# Fitting an antibody to a DUF4406 protein

A tryptophan sits on a helical surface of the DUF4406 domain-containing protein from *Bacteroides reticulotermitis*, surrounded by charged neighbors. That surface is the target of the antibody Fv described here. Every structure and outcome below comes from computation, and none has been measured in an experiment.

Target sequence: MKQTYISIPITGHNIDTQRRKAERIKEQIPNSISPFDIVDGTDESYGYYMGKDIEYLLDNCDTIFMCDGWEKSKGCSLEKCAADIYGLKILFENESNILGF

Starting antibody: VH: EVQLQESGPSLVKPSQTLSLTCSVTGDSITNQQWSWIRKFPGNKLEYMGYITKSGFIEYHPSLKSRISITRDTSKNQHYLQLSSVTTEDTATYYCANIFDGYWGEGTLVTVSA VL: DIVLTQSPATLSVTPGDSVSLSCRASQSFVLFLHWYQQKSHESPRLLIKYVSIRVSGIPSRFSGSGSGTDFTLSINSVETEDFGMYFCQQNLRSIWTFGGGTKLEIK

Folding the sequences together gives this model.
Amino acid sequence: MKQTYISIPITGHNIDTQRRKAERIKEQIPNSISPFDIVDGTDESYGYYMGKDIEYLLDNCDTIFMCDGWEKSKGCSLEKCAADIYGLKILFENESNILGF
Amino acid sequence: EVQLQESGPSLVKPSQTLSLTCSVTGDSITNQQWSWIRKFPGNKLEYMGYITKSGFIEYHPSLKSRISITRDTSKNQHYLQLSSVTTEDTATYYCANIFDGYWGEGTLVTVSA
Amino acid sequence: DIVLTQSPATLSVTPGDSVSLSCRASQSFVLFLHWYQQKSHESPRLLIKYVSIRVSGIPSRFSGSGSGTDFTLSINSVETEDFGMYFCQQNLRSIWTFGGGTKLEIK
């Protein structure tokens, strides 16, 4: 069964706050996953993390959920672009009844 | 080469349902995302909705109560239905894959008593 | 809804001129704006996707730029085949919109 990928801004945000937000969203979206579940916060390059996230998104998901603030995040924008091109269903936090706080 | 062709009636009466077919050749419709767009008199373009590769559908909210987009993968066709039409629905209707830049030729539909 | 405001509405030029067409968005974003050309009796033709990426087969005289709320389509040395309508289009969220268009016409 294909999963929902939670696209959440990380760069320039408090990581613990964003991790908690991702977990609250996962509780409300069955069969969902976030970047925090794909790669541990190890000492790797940005490209490594983005590569693993995009690989997981395209191999395992049919839906992406765009968290508020995604429009100003390079990582989230790249994920949205991949979803556009590869024809995934795209959902938006500000157009949903999902509570991220 | 991918080609798209719209077909359906050119004249529809108010309150009726406008029904259009997009026939696709050169690729399977399950390999791409497909959209319906219309152009009003005066050159205004309106995005109506789309169907994804996996069959998920999104509609423009202003049309959501009266629009239906469907597909038949065995015929390699997708369809637009717009119910309860008025003269304000007079437009040229296009089917398209906007990300790869493939558009049908468009079909003018006039809504008139 | 994100409103896209194109200016000018009409641009009259001589072949060989260089021009810039403006698209201003009611909301800020960086990537999800695209440019189309539509000549009389033809279907729209995608020129530029994601602000600045020229579609394969589009002449190099076309280029796109911008971010935030201000986006530009530039045509360096306009050719007679370039006359027609130009539209910007955004797909940031669920509601996708087009600008009102700029008509590029011969002076």

Numbering runs sequentially along each chain and follows no antibody scheme. Antibody residues carry a VH or VL label. Each candidate adds mutations to the current lead, which is initially the starting antibody.

## CDR-L3 and the target's tryptophan

Q: What is the predicted effect of VL L92P/R93E on binding?

A: Negative, and strongly so. In the starting design, VL L92 rests against target W70 and E71, while VL R93 forms a salt bridge with E71 and touches target F92. The candidate cannot be placed reliably on the target. Proline may distort the loop and glutamate may repel E71, but the two effects cannot be separated.

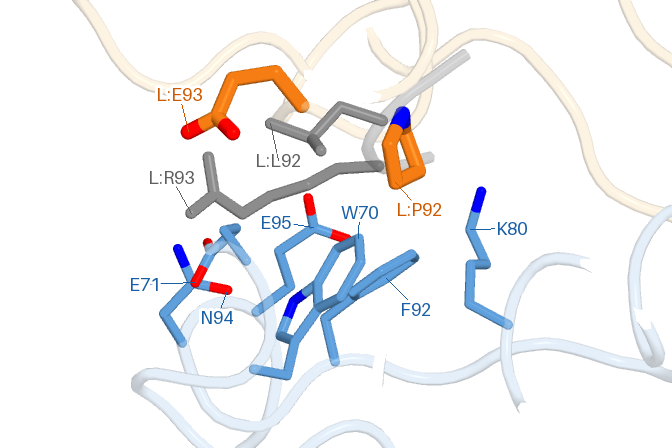
VL L92P/R93E laid onto the earlier pose near target W70 and E71, with old side chains gray, new ones orange and target residues blue. These views use one predicted model apiece and draw its polar contacts as dashes; the text counts only contacts that most of the models share.

Q: Which way does predicted binding move with VL L92V?

A: Upward, and this becomes the current lead. Valine keeps the contact with target W70 but lets go of E71. Meanwhile, VL V30 gains a backbone-to-backbone hydrogen bond with target E71 and leans on K72. The shorter side chain may let CDR-L1 settle closer.

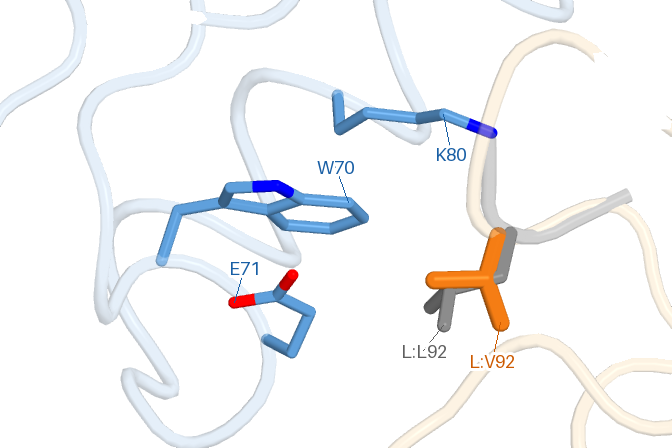
VL L92V beside target W70, E71 and K80.

Q: Is VL S94Y expected to improve recognition of the target?

A: No, recognition worsens. Serine donates a hydrogen bond to target E95. Tyrosine instead bonds to the backbone of target I90 and lies against F92 and E95, while VL R93 gains a hydrogen bond to target N94. These additions apparently fail to make up for the serine's bond.

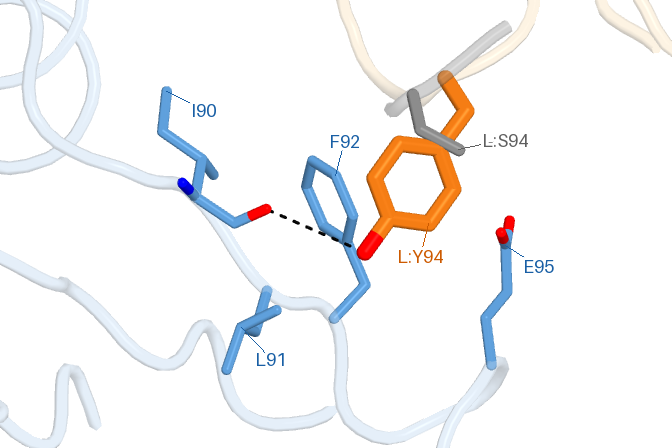
VL S94Y with target I90, F92 and E95.

## Around target D84 and K89

Q: Does VH Q33Y with VL Y50R leave predicted binding unchanged?

A: No, it falls sharply. In the current lead, VH Q33 only grazes target D84 and G87, and VL Y50 covers target C81. No dependable complex emerges for the candidate. Arginine may be a poor partner for the fairly nonpolar cysteine, though either mutation could be responsible.

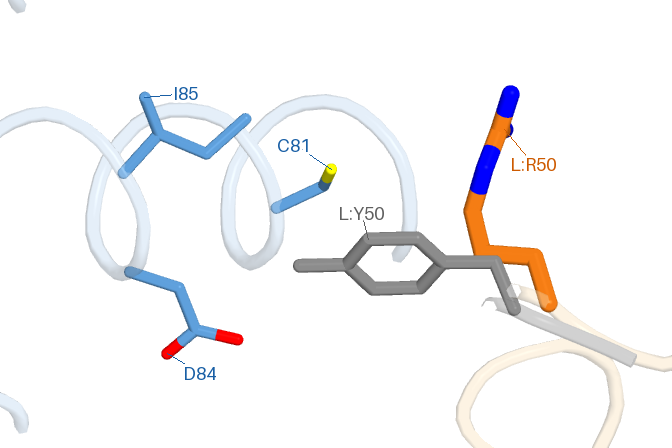
VL Y50R laid onto the earlier pose near target C81, D84 and I85.

Q: Before ordering VH T52W/F99I with VL N91D, should I expect better or worse binding than the current lead?

A: Far worse. The original residues meet the target at G87 (VH T52), D84 (VH F99), and K80 and D84 (VL N91). The candidate has no convincing binding pose. Tryptophan could crowd G87, and aspartate would put a negative charge where asparagine originally hydrogen-bonds to the acidic D84.

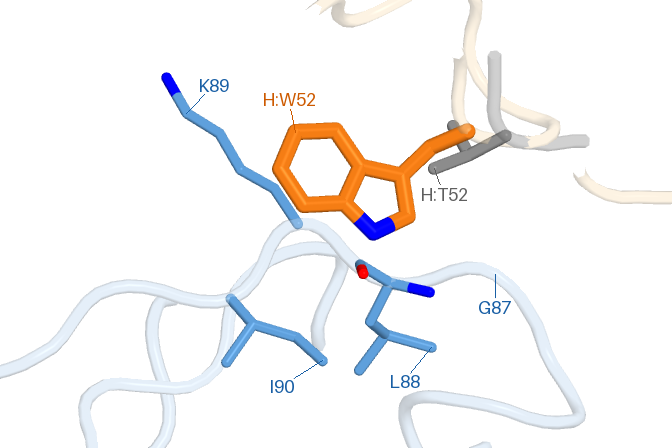
VH T52W near target G87, L88 and K89.

Q: What is the modelled effect of VH F56Y with VL S28E/R93V?

A: Negative. VH Y56 keeps the contact with target K89, VL E28 makes firmer contact with target K72, and VL Q27 gains a hydrogen bond to target E71. However, VL V93 gives up arginine's salt bridge to E71 and its close packing against target F92 and N94, which plausibly outweighs the gains.

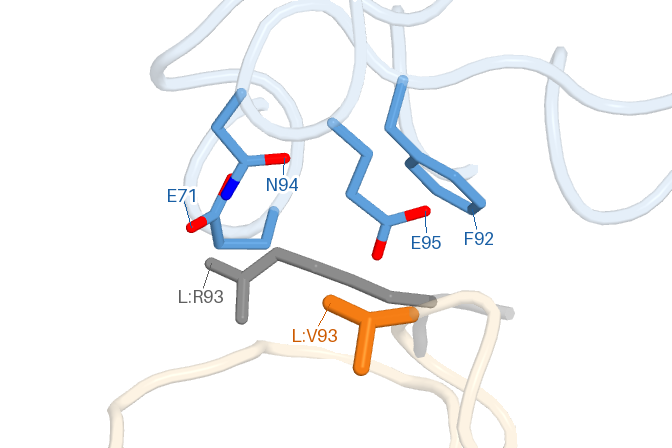
VL R93V with target E71, F92 and N94.

## Along the helix carrying target C81

Q: In which direction does VL L31I shift computed binding?

A: Upward, so the mutation joins the current lead. Leucine touches target S77, whereas isoleucine reaches both S77 and C81, a helical turn apart. Branching nearer the backbone seems to match this face of the helix better.

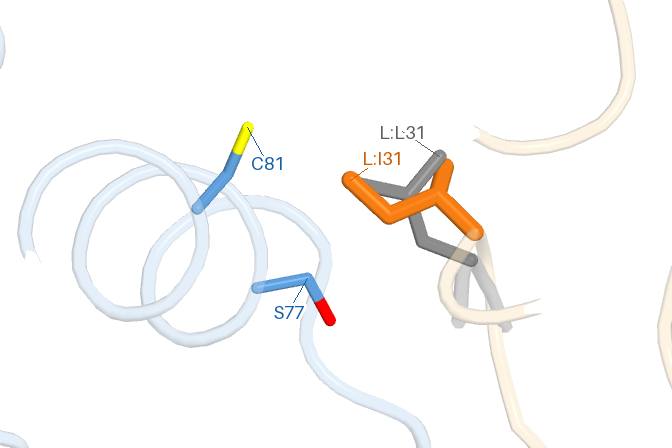
VL L31I beside target S77 and C81.

Q: Does VH F99I improve predicted recognition?

A: No, recognition is essentially unaffected, and the current lead stays. Phenylalanine lies against target D84, while isoleucine contacts neighboring I85. An aromatic ring appears dispensable here.

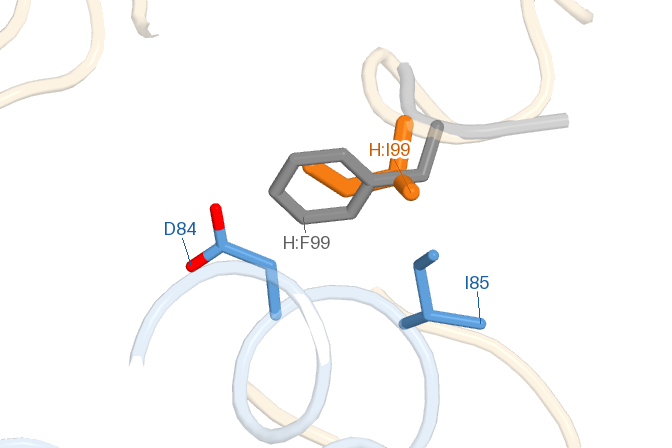
VH F99I beside target D84 and I85.

## CDR-L3 between target W70 and E95

Q: Does VL V92I leave modelled binding unchanged?

A: No, it drops steeply. Isoleucine still meets target W70, but the backbone hydrogen bond that valine makes to target K80 in the current lead disappears. VL I31 loses target C81, and VL R93 loses target F92, although VL S94 picks that residue up. One extra carbon may be enough to displace both loops.

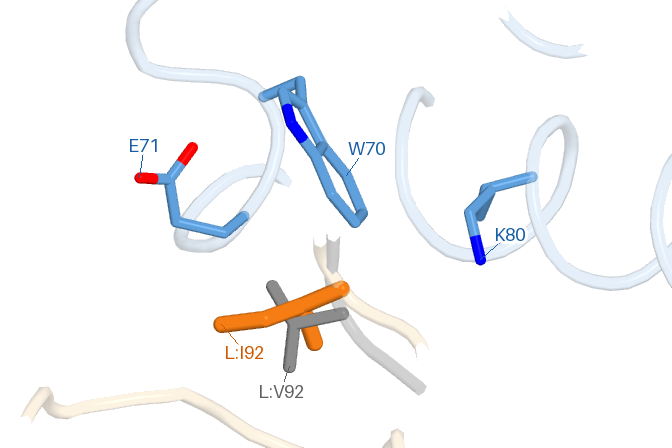
VL V92I with target W70, E71 and K80.

Q: If I order VL S28G/S94A, is it predicted to bind better or worse than the current lead?

A: Much worse. VL position 28 hardly reaches the target as either serine or glycine. VL A94 lacks the hydroxyl that bonds to target E95 and merely brushes the surface. That lost bond is a likely contributor, though glycine could also loosen CDR-L1.

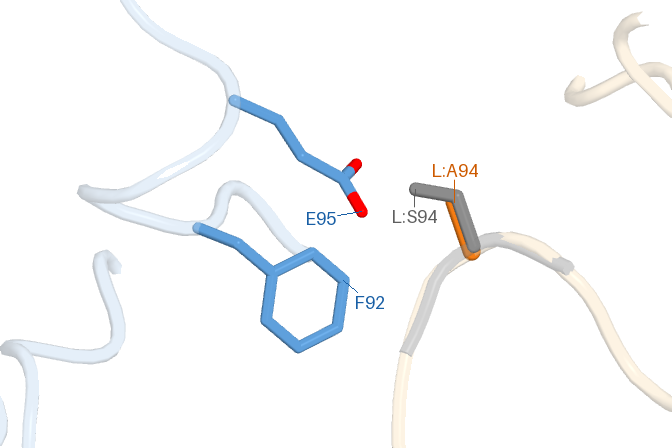
VL S94A near target F92 and E95.

Q: How does VL V92A/R93Q affect computed binding?

A: Negatively, by a wide margin. VL A92 loses the close fit against target W70 and the backbone bond to K80. VL Q93 only skims target E71 and F92, with no salt bridge. VL S94 gains contact with target F92, but the loop seems to surrender too much elsewhere.

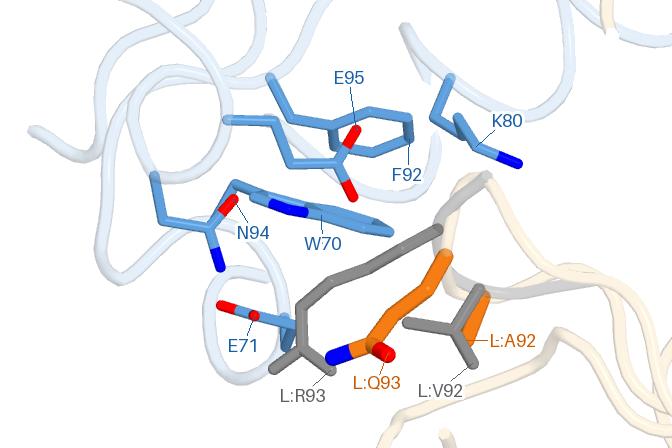
VL V92A/R93Q with target W70, E71, K80 and F92.

## The heavy-chain side

Q: For VH F56D/F99I, what is the direction of any predicted change in binding?

A: Upward, and both mutations enter the current lead. VH D56 keeps phenylalanine's contact with target K89 and adds a salt bridge to it. VH I99 sits against target D84, as VH F99 does. Because VH F99I alone is neutral on the same background, the new charge pair probably explains the gain.

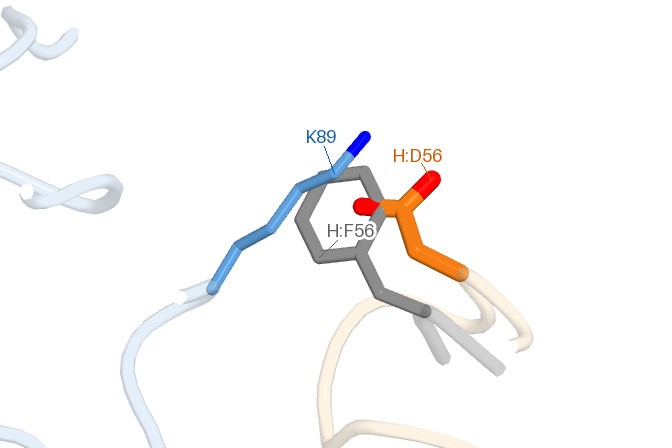
VH F56D beside target K89.

## CDR-L3 and the surrounding loops

Q: Does VL W96Y give better modelled recognition?

A: No, it stays about the same, and the mutation is not kept. Neither aromatic side chain makes lasting contact with the target, which fits the lack of change.

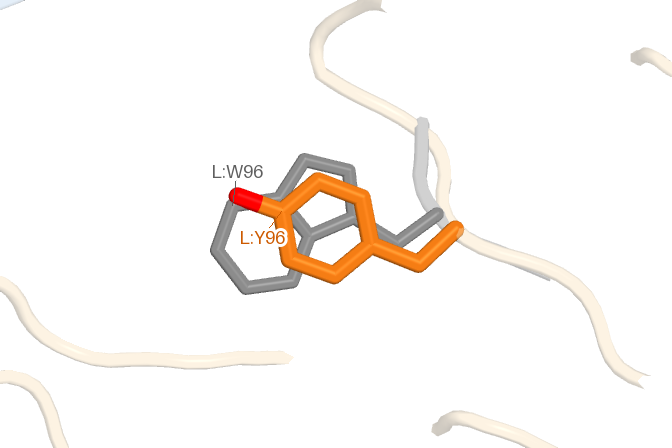
VL W96Y, with no target residue close enough to draw.

Q: Does VH Q32S with VL S52F/R93W leave predicted binding unchanged?

A: No, it goes up, and all three mutations pass into the current lead. VL W93 trades the salt bridge for broad packing across target W70, E71, F92 and N94. The other two positions have no steady target contact before or after. The large ring is therefore the likeliest contributor, although it is never tested alone.

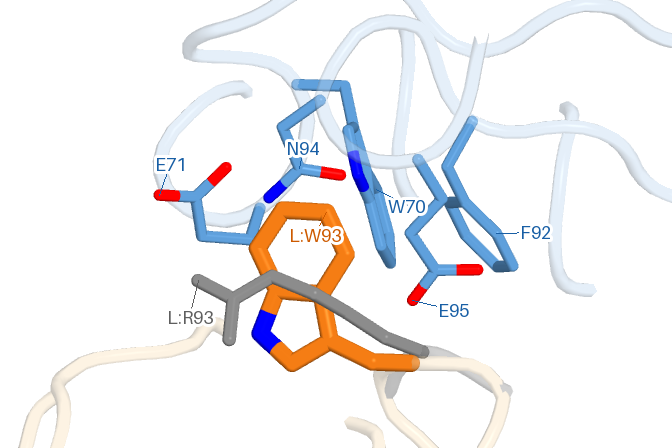
VL R93W among target W70, E71, F92 and N94.

Q: Suppose I order VL S94D: is its expected binding better or worse than the current lead's?

A: Worse. Serine's hydrogen bond to target E95 vanishes, leaving aspartate in faint contact with target F92. A charged aspartate cannot donate that bond and probably repels the glutamate.

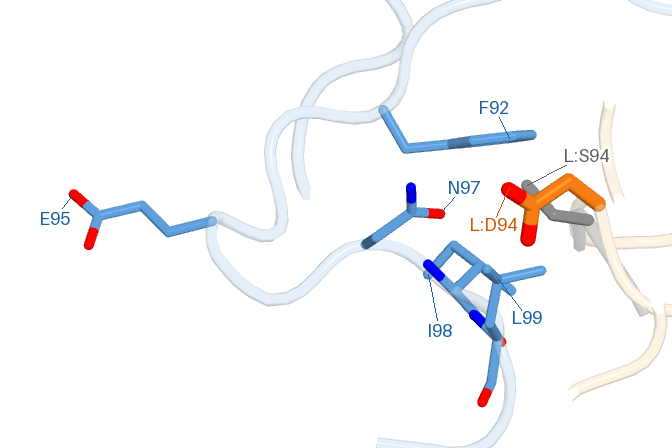
VL S94D near target F92, E95 and N97.

Q: What is the predicted effect of VH K53V/D56W with VL V92Y?

A: Negative, and severely so. In the current lead, VH K53 bonds to the backbone of target Y86 and touches G87, VH D56 pairs with target K89, and VL V92 fits against target W70. The candidate yields no trustworthy pose. Removing both polar interactions while enlarging a size-sensitive position may be too much, but no single mutation can be blamed.

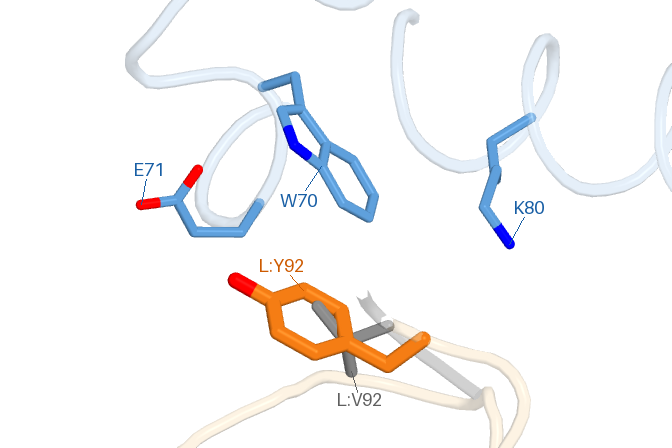
VL V92Y near target W70, E71 and K80.

## The whole interface

The best design carries VH Q32S/F56D/F99I and VL L31I/S52F/L92V/R93W. It is predicted to bind far better than the starting antibody, and its interface is modelled with confidence.

Final antibody: VH: EVQLQESGPSLVKPSQTLSLTCSVTGDSITNSQWSWIRKFPGNKLEYMGYITKSGDIEYHPSLKSRISITRDTSKNQHYLQLSSVTTEDTATYYCANIIDGYWGEGTLVTVSA VL: DIVLTQSPATLSVTPGDSVSLSCRASQSFVIFLHWYQQKSHESPRLLIKYVFIRVSGIPSRFSGSGSGTDFTLSINSVETEDFGMYFCQQNVWSIWTFGGGTKLEIK

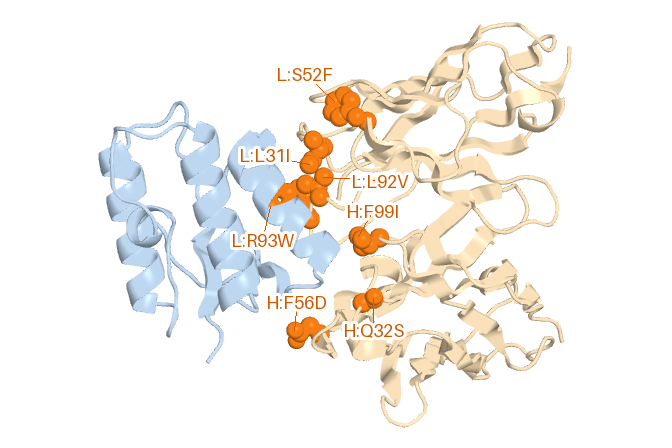
The final complex, with the target pale blue, the antibody pale orange and side chains that differ from the start as orange spheres.

The predictions favor an interface carried mainly by the light chain. Against target W70, VL position 92 does best with valine, ahead of both leucine and isoleucine. VL position 93 seems to need substantial contact, from either an arginine paired with target E71 or, in the best design, a broad tryptophan. VL position 94 favors serine, a small hydrogen-bond donor for target E95.

Along the helix, the preferred arrangement has nonpolar VL I31 and F32 covering target S77 and C81, while VL Y50 and N91 hydrogen-bond to target D84. Backbone bonds link VL V30 to target E71 and VL N91 to target K80. On the heavy chain, the predictions favor aspartate at VH position 56 opposite target K89, retain VH K53 against the backbone of target Y86, and accept either phenylalanine or isoleucine at VH position 99.

They argue against extra bulk at VL position 92, giving up the serine at VL position 94, and placing acidic side chains opposite target E71, D84 or E95. The evidence for E71 and D84 is weaker, since it comes only from combined mutations.